The starting design is an antibody Fv, a VH domain paired with a VL domain, that sits against a lipoyl-binding domain-containing protein from Rhodoblastus sphagnicola. Structures and binding outcomes throughout come from computation, and none has been measured.

Target: MAGAGDEVAPLAGSVQSVDVTLGQAVKAGDKIVTIEAMKMKTEVHAHGEGKVVAIAVKAGDSVDTGAVLLTLA

Starting design: VH: QVQLVQSGAEVKKPGASVKVSCKASGYTFKYYVMHWVRQAPGQGLEWMGTIMEFIGYTNYAQKFQGRVSMTRDTSTSTVYMELSSLRYEDTAVYYCARSDVRESSSGNLHLVDGIEYWGQGTLVTVSS VL: QSVLTQPASVSGSPGQSITISCTGTSSDIGYYDFVSWYQQHPGKAPKLMIYEVSKRPSGVSSRFSGSKSGNTASLTISGLQAEDEADYYCFSRVGSLTRVFGGGTKLTVL

Structure prediction before any mutation:
């Protein structure tokens, strides 16, 4: 499921927003997705860097821990 | 309407390379992803890879990694697929095909995963 | 071999409804909402009939509909017509960057 360049959900929850766009240059630490879980919004920050070449989720989606959110290359 | 016009049929020997062109007409290109898909005689459709034209990112199916190259010429609205080290099994019709990249209401770009526009196909025959 | 399994053939009579299945796994069909369906008449390029599981592009008859349940996507054709006789392919992401066609289904209208 997860591979090189994949950024994954650190926890299970509902995707609140996708905070980056296809083709966007991303650096480590940039906010990429916001997940709502347990009445709290959690910002997911990129671990890698590169351009967004795939987005696997949209606002409203449920995700499990480790679910691929997007791919940087 | 987007029209994709591909280069003409080719006959190649084993071990040669072929480069198929795909020119868009009728529209100024916006953001899109170009797929290459082939179909051997009597067989199903086979996805070969994509080029995200607006950033130049290429992504190839593992089967073709090392033998396929996809490139673009934005000045002529043309994308190319080159397949090297041809084998008899590479005899097929090769299609270019386009998926749109849309802008959401928030301004974010996303891929529409449907492949809406297809070229007419290019027959490549590999024979000795 | 495709990782997406379609029946090799289906048949129906004019006016009937038929369904073509496309079965994958929880890592592809069950994970992504990106399934699309293509109709191909002999000698012609494929035509997009359904995308993103259930959406119809402009110009595609409402007789064509799409759905999925679990790891199986379905294309349903109602009011079957002779012109619907063709090959049908499903297509989906099977990884974050990898995509695959199903093996195809020949629809015969009897």
């Amino acid at each position: 499921m997860a591979g090189a360049g994949d950024e994954v959900a650190p926890l299970a929850g509902s995707v609140q927003s996708v905070d980056v766009t296809l083709g966007q240059a991303v650096k480590a630490g940039d906010k990429i997705v916001t997940i709502e879980a347990m009445k709290m919004k959690t910002e997911v920050h990129a671990h890698g860097e590169g351009k967004v070449v795939a987005i696997a989720v949209k606002a409203g989606d449920s995700v499990d821990t480790g679910a691929v959110l997007l791919t940087l290359a | 309407q987007v029209q994709l016009v591909q280069s003409g049929a080719e006959v190649k020997k084993p071990g040669a390379s072929v480069k198929v062109s795909c020119k868009a007409s009728g529209y100024t290109f916006k953001y899109y992803v170009m797929h290459w898909v082939r179909q051997a005689p009597g067989q199903g459709l086979e996805w070969m890879g994509t080029i995200m034209e607006f950033i130049g990112y290429t992504n190839y199916a593992q089967k073709f990694q090392g033998r396929v190259s996809m490139t673009r010429d934005t000045s002529t609205s043309t994308v190319y697929m080159e397949l090297s080290s041809l084998r008899y099994e590479d005899t097929a019709v090769y299609y270019c095909a386009r998926s749109d990249v849309r802008e959401s209401s928030s301004g974010n770009l996303h891929l529409v995963d449907g492949i809406e526009y297809w070229g007419q196909g290019t027959l490549v025959t590999v024979s000795s | 071999q495709s990782v997406l399994t379609q029946p090799a053939s289906v048949s129906g009579s004019p006016g009937q409804s038929i369904t073509i299945s496309c079965t994958g796994t929880s890592s592809d069909i069950g994970y992504y909402d990106f399934v699309s369906w293509y109709q191909q008449h002999p000698g012609k390029a494929p035509k997009l009939m359904i995308y993103e599981v259930s959406k119809r592009p402009s110009g595609v008859s409402s007789r064509f509909s799409g759905s999925k349940s679990g790891n199986t996507a379905s294309l349903t054709i109602s009011g079957l017509q002779a012109e619907d006789e063709a090959d049908y392919y499903c297509f989906s992401r099977v990884g974050s960057l990898t995509r695959v066609f199903g093996g195809g289904t020949k629809l015969t209208v009897l």

Numbering runs sequentially along each chain, without an antibody numbering scheme. Binder residues are marked VH or VL, and unmarked residues belong to the target.

CDR-H2 supplies a largely hydrophobic face: VH Met52 rests on Leu22 and Val53, VH Phe54 on Leu22, VH Ile55 on Gly23 and Lys51, and VH Tyr57 on Val53 and Ala73. In CDR-H3, VH Val101 also meets Leu22, while VH Asn108 and VH Leu109 hydrogen-bond along the stretch from Val18 to Leu22. VL Tyr31 touches Met1 and bonds to the backbone of Val68, VL Arg93 bonds to the backbone of Ile55, and VL Ser96 bonds to Asp6. Each trial is compared with the baseline, the best design up to that point.

In the first trial, VH Asn108Gln is expected to improve binding. The asparagine lies against Thr21 and hydrogen-bonds to the backbone of Val18. Glutamine keeps both contacts and adds a bond to the backbone of Val20, probably because its extra methylene lets the same amide reach further. Neighboring VH Leu109 loses its backbone bond to Leu22, but the trade appears worthwhile, and VH Gln108 joins the baseline.

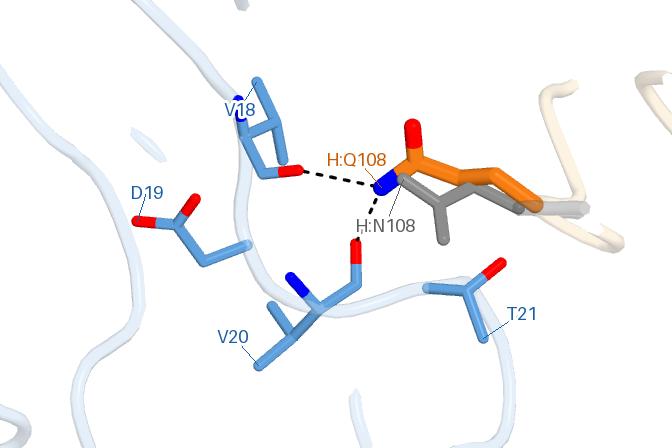
VH Asn108Gln beside Val18, Asp19, Val20 and Thr21, with the old side chain gray, the new one orange and target residues blue. The close-ups each come from a single predicted structure, whose polar contacts are dashed; the description keeps to bonds found in a majority of the models.

When VH Phe54Leu, VH Tyr57Ile and VL Tyr31Lys are introduced together, predicted binding declines sharply. All three remove aromatic rings, which in the baseline cover Leu22, the Val53 and Ala73 patch, and Ala67, respectively. The variant cannot be placed reliably on the target, so there are no new contacts to inspect. Losing broad, flat packing surfaces is a plausible cause, though no single substitution can be blamed.

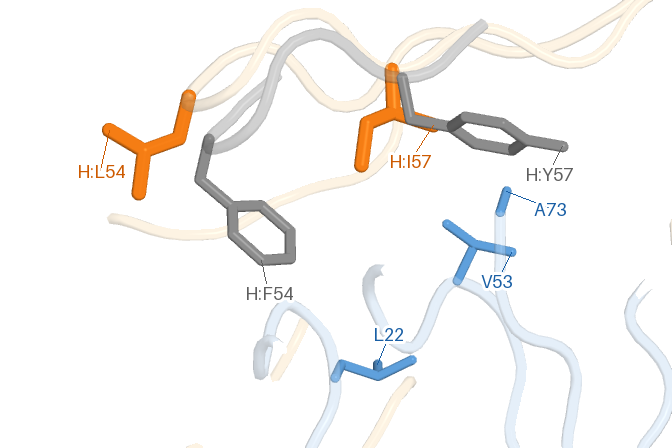
VH Tyr57Ile and VH Phe54Leu near Leu22, Val53 and Ala73, with the variant laid onto the earlier design's pose.

With VH Leu109Asn, VL Tyr31Phe and VL Ser96Arg in place, modelled binding is much weaker than for the baseline. Beforehand, the backbone of VH Leu109 bonds to Thr21, VL Tyr31 lies on Ala67, and VL Ser96 bonds to Asp6. Afterward, no dependable binding arrangement emerges. An arginine near an aspartate may look attractive, but a salt bridge needs room and the proper geometry, and this combined trial cannot show whether either is available.

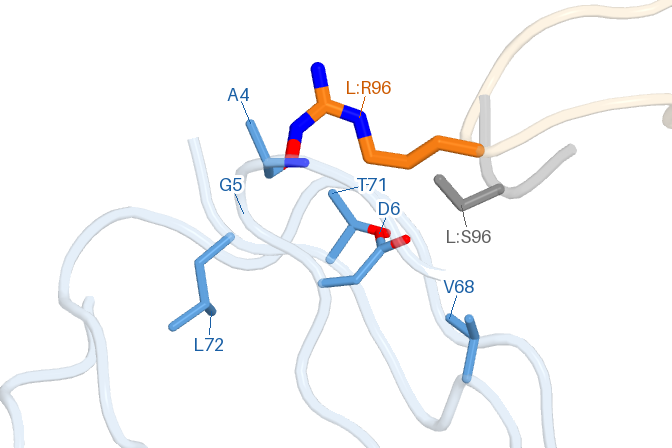
VL Ser96Arg near Ala4, Gly5, Asp6, Val68, Thr71 and Leu72.

If VH Leu109Arg and VL Ile29Val were made, predicted binding would be about the same. The arginine keeps the main-chain bond to Thr21, and it also packs against Leu22 and hydrogen-bonds to that residue's backbone. VL position 29, in CDR-L1, has no lasting target contact with either side chain. Elsewhere, VL Ser96 gains a bond to Thr71 and VH Gln108 loses its bond to Val18. Gains and losses may be cancelling, and the baseline stays unchanged.

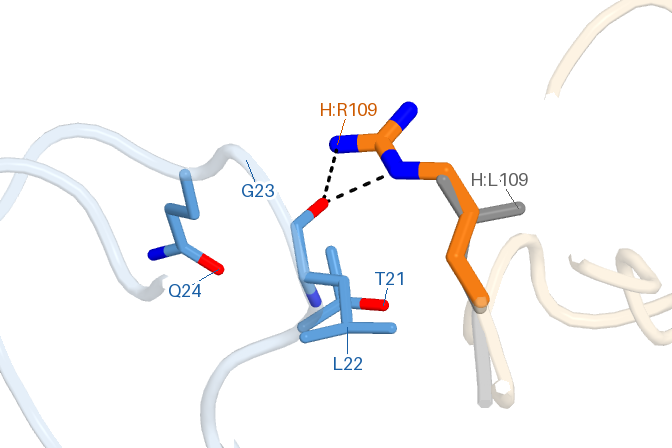
VH Leu109Arg beside Thr21, Leu22, Gly23 and Gln24.

Carrying VH Leu109Lys alone, the modelled complex appears far less stable than the baseline. Where leucine allows a backbone bond to Thr21, lysine yields no trustworthy placement at all. Since the arginine variant does settle on the target, positive charge alone seems insufficient here. Arginine's flat guanidinium group offers packing and hydrogen-bonding options that lysine's compact amine lacks.

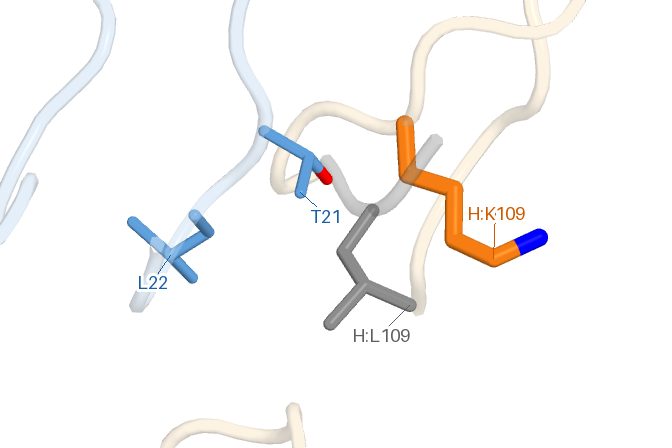
VH Leu109Lys beside Thr21 and Leu22.

In comparison to the baseline, the binder carrying VH Phe29Ser, VH Leu109Arg and VL Ser96Gly shows a large gain in predicted affinity. VH Arg109 again holds Thr21 and engages Leu22 through both packing and a hydrogen bond, while VH Gln108 again lets go of Val18. VL Gly96 gives up the serine's bond to Asp6, and VH position 29, in CDR-H1, has no stable target contact before or after. The arginine makes the visible new contacts, but its earlier appearance brought no net gain, so its companions may matter too, perhaps through loop shape. All three are carried forward.

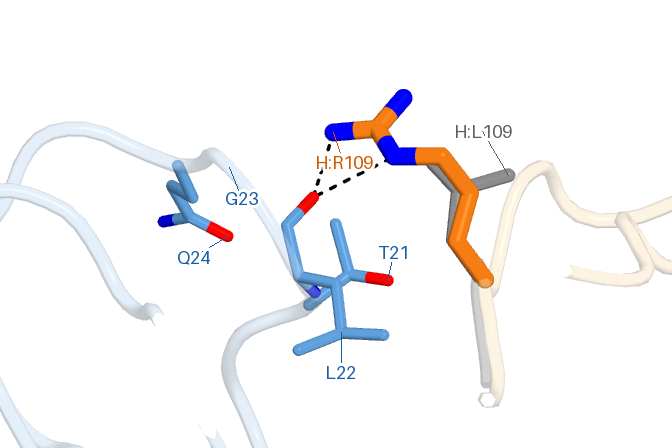
VH Leu109Arg next to Thr21, Leu22, Gly23 and Gln24.

The pair VH His110Gln and VL Val35Leu is expected to weaken binding. VH His110 only grazes Leu22, and the glutamine brushes Leu22 and Lys58 without gripping either. VL position 35 stays out of regular contact with the target. These marginal contacts do not explain the loss, and neither substitution is kept.

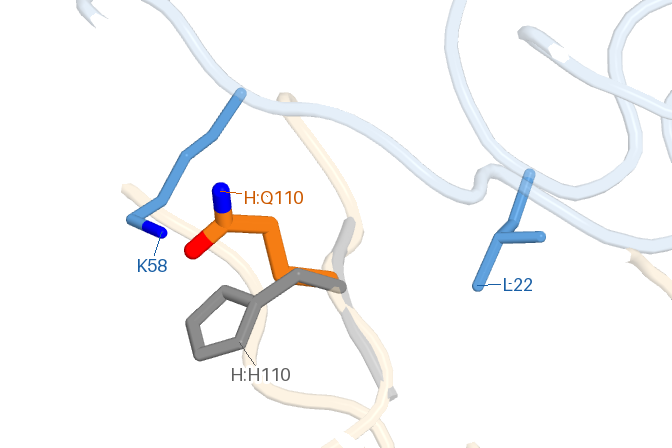
VH His110Gln near Leu22 and Lys58.

When VL Ile29Val is introduced by itself, computed binding falls steeply. Neither residue has a consistent target contact, and VH Gln108 even regains its bond to Val18, so the contacts offer no explanation. One possibility is that isoleucine's extra carbon helps support CDR-L1 from within. If so, this substitution may have masked a benefit from VH Arg109 when the two were paired.

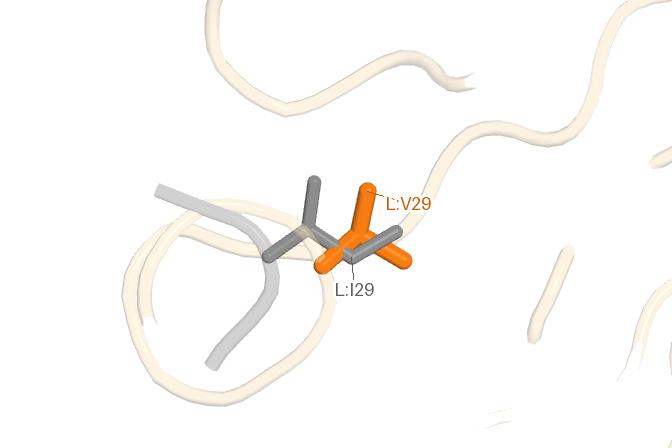
VL Ile29Val, with no target residue close enough to be drawn.

With VH Val101Ile and VL Arg99Tyr in place, predicted binding is stronger than for the baseline. The valine only skims Leu22, whereas the larger isoleucine packs against it, a natural fit between two aliphatic side chains. VL position 99, in CDR-L3, makes no sustained target contact either way. The surroundings also adjust: VH Phe54 shifts from Leu22 to Gly23, VL Tyr31 gains a hydrogen bond to Asp64, and VL Leu97 leaves Thr71. The credit cannot be divided, and both substitutions enter the baseline.

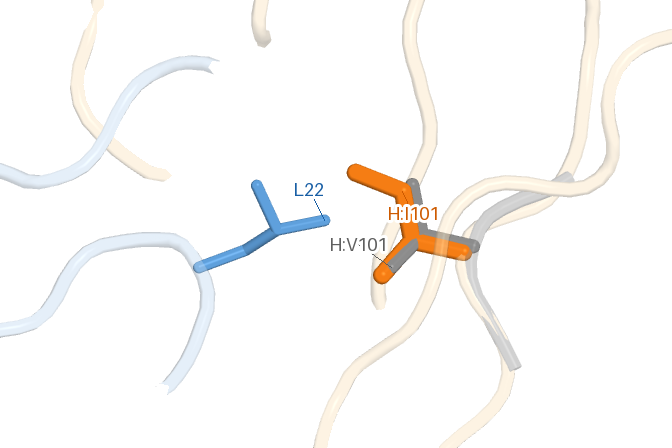
VH Val101Ile beside Leu22.

If VL Val35Leu were made alone, binding would probably be untouched, according to the prediction. Neither side chain engages the target, and the baseline keeps its valine. This tolerance points to VH His110Gln as the likelier cause of the earlier paired loss, although the baseline has changed since then.

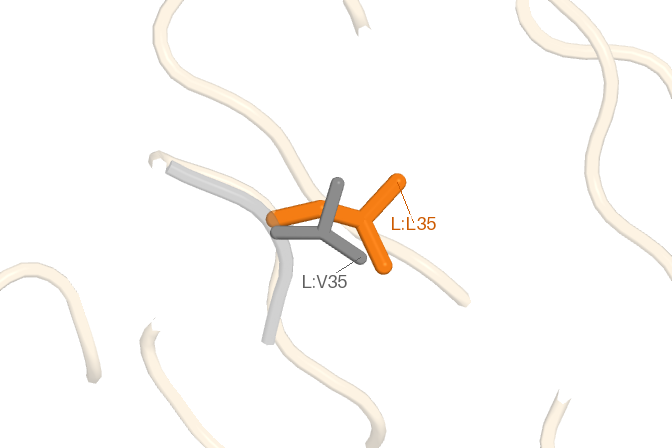
VL Val35Leu, with no target residue near enough to be shown.

Carrying VL Ile29Val, now on the updated background, the predicted complex appears less stable than the baseline. The position still has no direct hold on the target, but this time its neighbors change. VL Tyr31 loses packing and a hydrogen bond at Asp64 and picks up the backbone of Val68, which VL Tyr32 releases. This supports the inference that VL Ile29 helps position the loop's tyrosines.

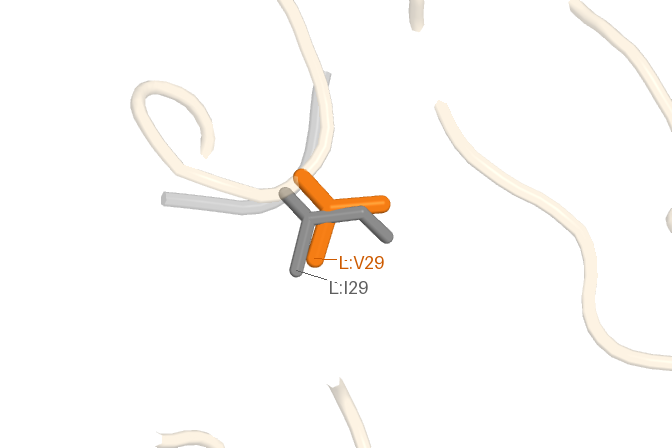
VL Ile29Val, with no target residue within drawing range.

In comparison to the baseline, the binder carrying VL Tyr31Val, VL Phe34Met and VL Gly96Ser shows a large loss of predicted affinity. VL Tyr31 packs on Asp64 and Ala67 and hydrogen-bonds to both the side chain and backbone of Asp64. The short, nonpolar valine keeps none of this. Methionine likewise loses the packing of VL Phe34 on Ala56. The restored serine, like the glycine, only brushes Ala54 and Thr71, and it comes near Asp6 without recovering the old bond. The lost aromatic contacts are the likeliest explanation, though the substitutions are not separated.

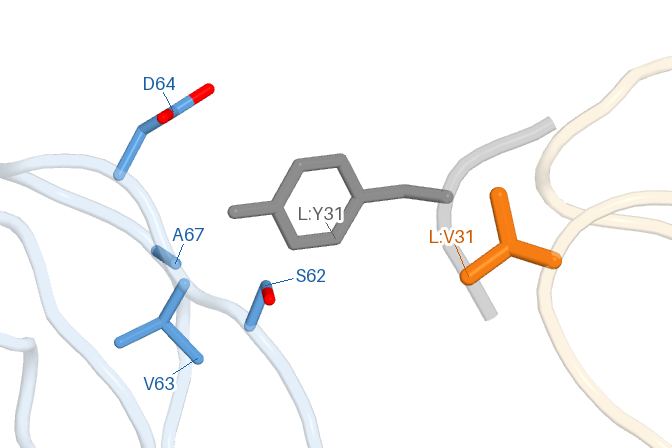
VL Tyr31Val near Ser62, Val63, Asp64 and Ala67.

VH Leu111Asp is expected to weaken binding greatly. The leucine makes only glancing contact with Leu22, whereas the aspartate packs against it and bonds to the backbone of Ile55. VH Phe54 and VH Arg109 also gain contacts with Leu22, while VL Tyr31 loses a bond to Asp64. More contacts need not mean a better interface: stripping water from a carboxylate beside a hydrophobic side chain is costly, and that may outweigh the additions.

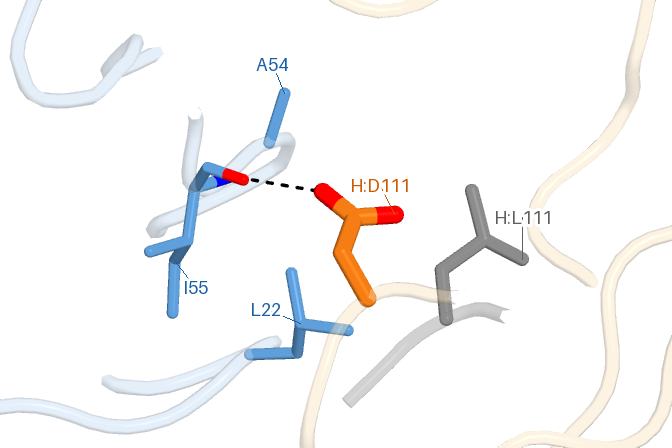
VH Leu111Asp near Leu22, Ala54 and Ile55.

When VH Phe54Val is introduced, modelled binding drops markedly. The phenylalanine lies against Gly23, where the absence of a side chain lets a ring approach the backbone closely. Valine, apparently too short, no longer keeps contact with the target. VL Tyr31 also loses packing and a hydrogen bond at Asp64, which suggests that the ring helps seat the whole Fv.

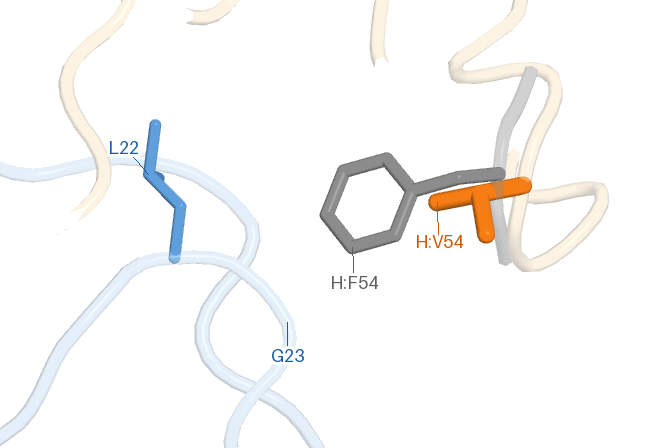
VH Phe54Val beside Leu22 and Gly23.

With VH Gly107Arg, VL Tyr31Phe and VL Arg93Tyr in place, predicted binding is far weaker than for the baseline. No credible docking is found, so only the old contacts can guide interpretation. Arginine adds bulk where VH Gly107 just reaches Thr21, phenylalanine lacks the hydroxyl that VL Tyr31 can offer Asp64, and tyrosine replaces the side chain with which VL Arg93 bonds to the backbone of Ile55. Any of these could contribute.

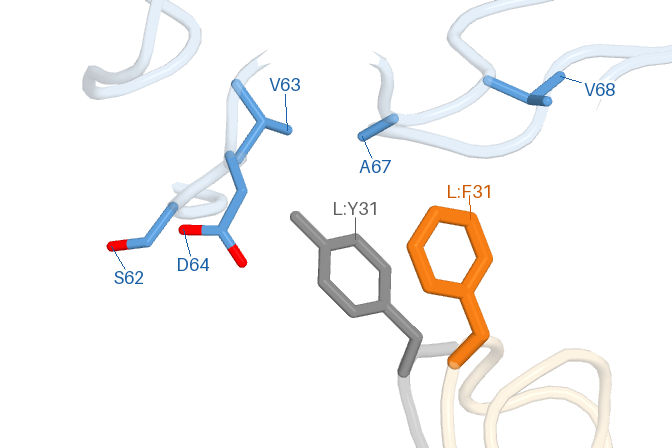
VL Tyr31Phe near Ser62, Val63, Asp64, Ala67 and Val68, with the variant laid onto the earlier design's pose.

The best design overall carries VH Phe29Ser, VH Val101Ile, VH Asn108Gln, VH Leu109Arg, VL Ser96Gly and VL Arg99Tyr. It is predicted to bind far better than the starting design, with a confidently modelled interface.

Final design: VH: QVQLVQSGAEVKKPGASVKVSCKASGYTSKYYVMHWVRQAPGQGLEWMGTIMEFIGYTNYAQKFQGRVSMTRDTSTSTVYMELSSLRYEDTAVYYCARSDIRESSSGQRHLVDGIEYWGQGTLVTVSS VL: QSVLTQPASVSGSPGQSITISCTGTSSDIGYYDFVSWYQQHPGKAPKLMIYEVSKRPSGVSSRFSGSKSGNTASLTISGLQAEDEADYYCFSRVGGLTYVFGGGTKLTVL

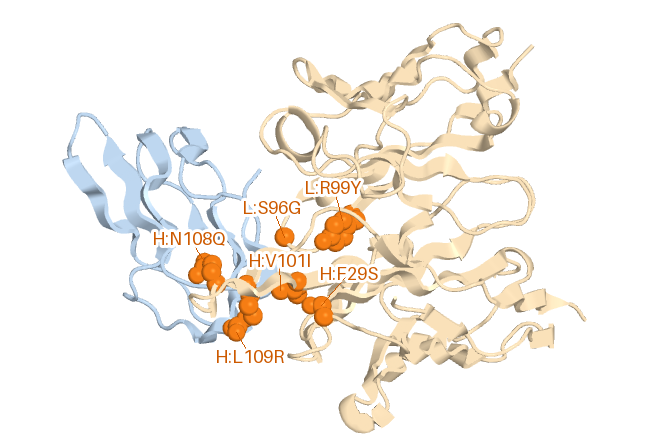
The whole final complex, with the target pale blue, the binder pale orange and side chains that differ from the start as orange spheres.

For this target, the predictions favor hydrophobic cover around Leu22 and Gly23, combined with hydrogen bonds to exposed backbone. CDR-H3 does well with glutamine at VH 108 reaching Val20, arginine at VH 109 engaging Thr21 and Leu22, and isoleucine at VH 101 against Leu22, although the latter two arrived alongside other substitutions. In CDR-H2, a large ring at VH 54 suits Gly23, while VH Met52, VH Ile55 and VH Tyr57 cover the patch spanning Lys51, Val53 and Ala73.

On the VL side, the predictions favor keeping an aromatic CDR-L1: VL Tyr31 with its hydroxyl at Asp64, VL Tyr32 at Ala56 and Val68, and VL Phe34 at Ala56, with VL Ile29 apparently supporting the loop. VL Arg93 retains its bond to the backbone of Ile55. They argue against lysine at VH 109, aspartate at VH 111, and shrinking VH Phe54 or VL Ile29. Replacing VL Tyr31 also looks risky, since every variant that does so fares much worse, though always in combination with other substitutions.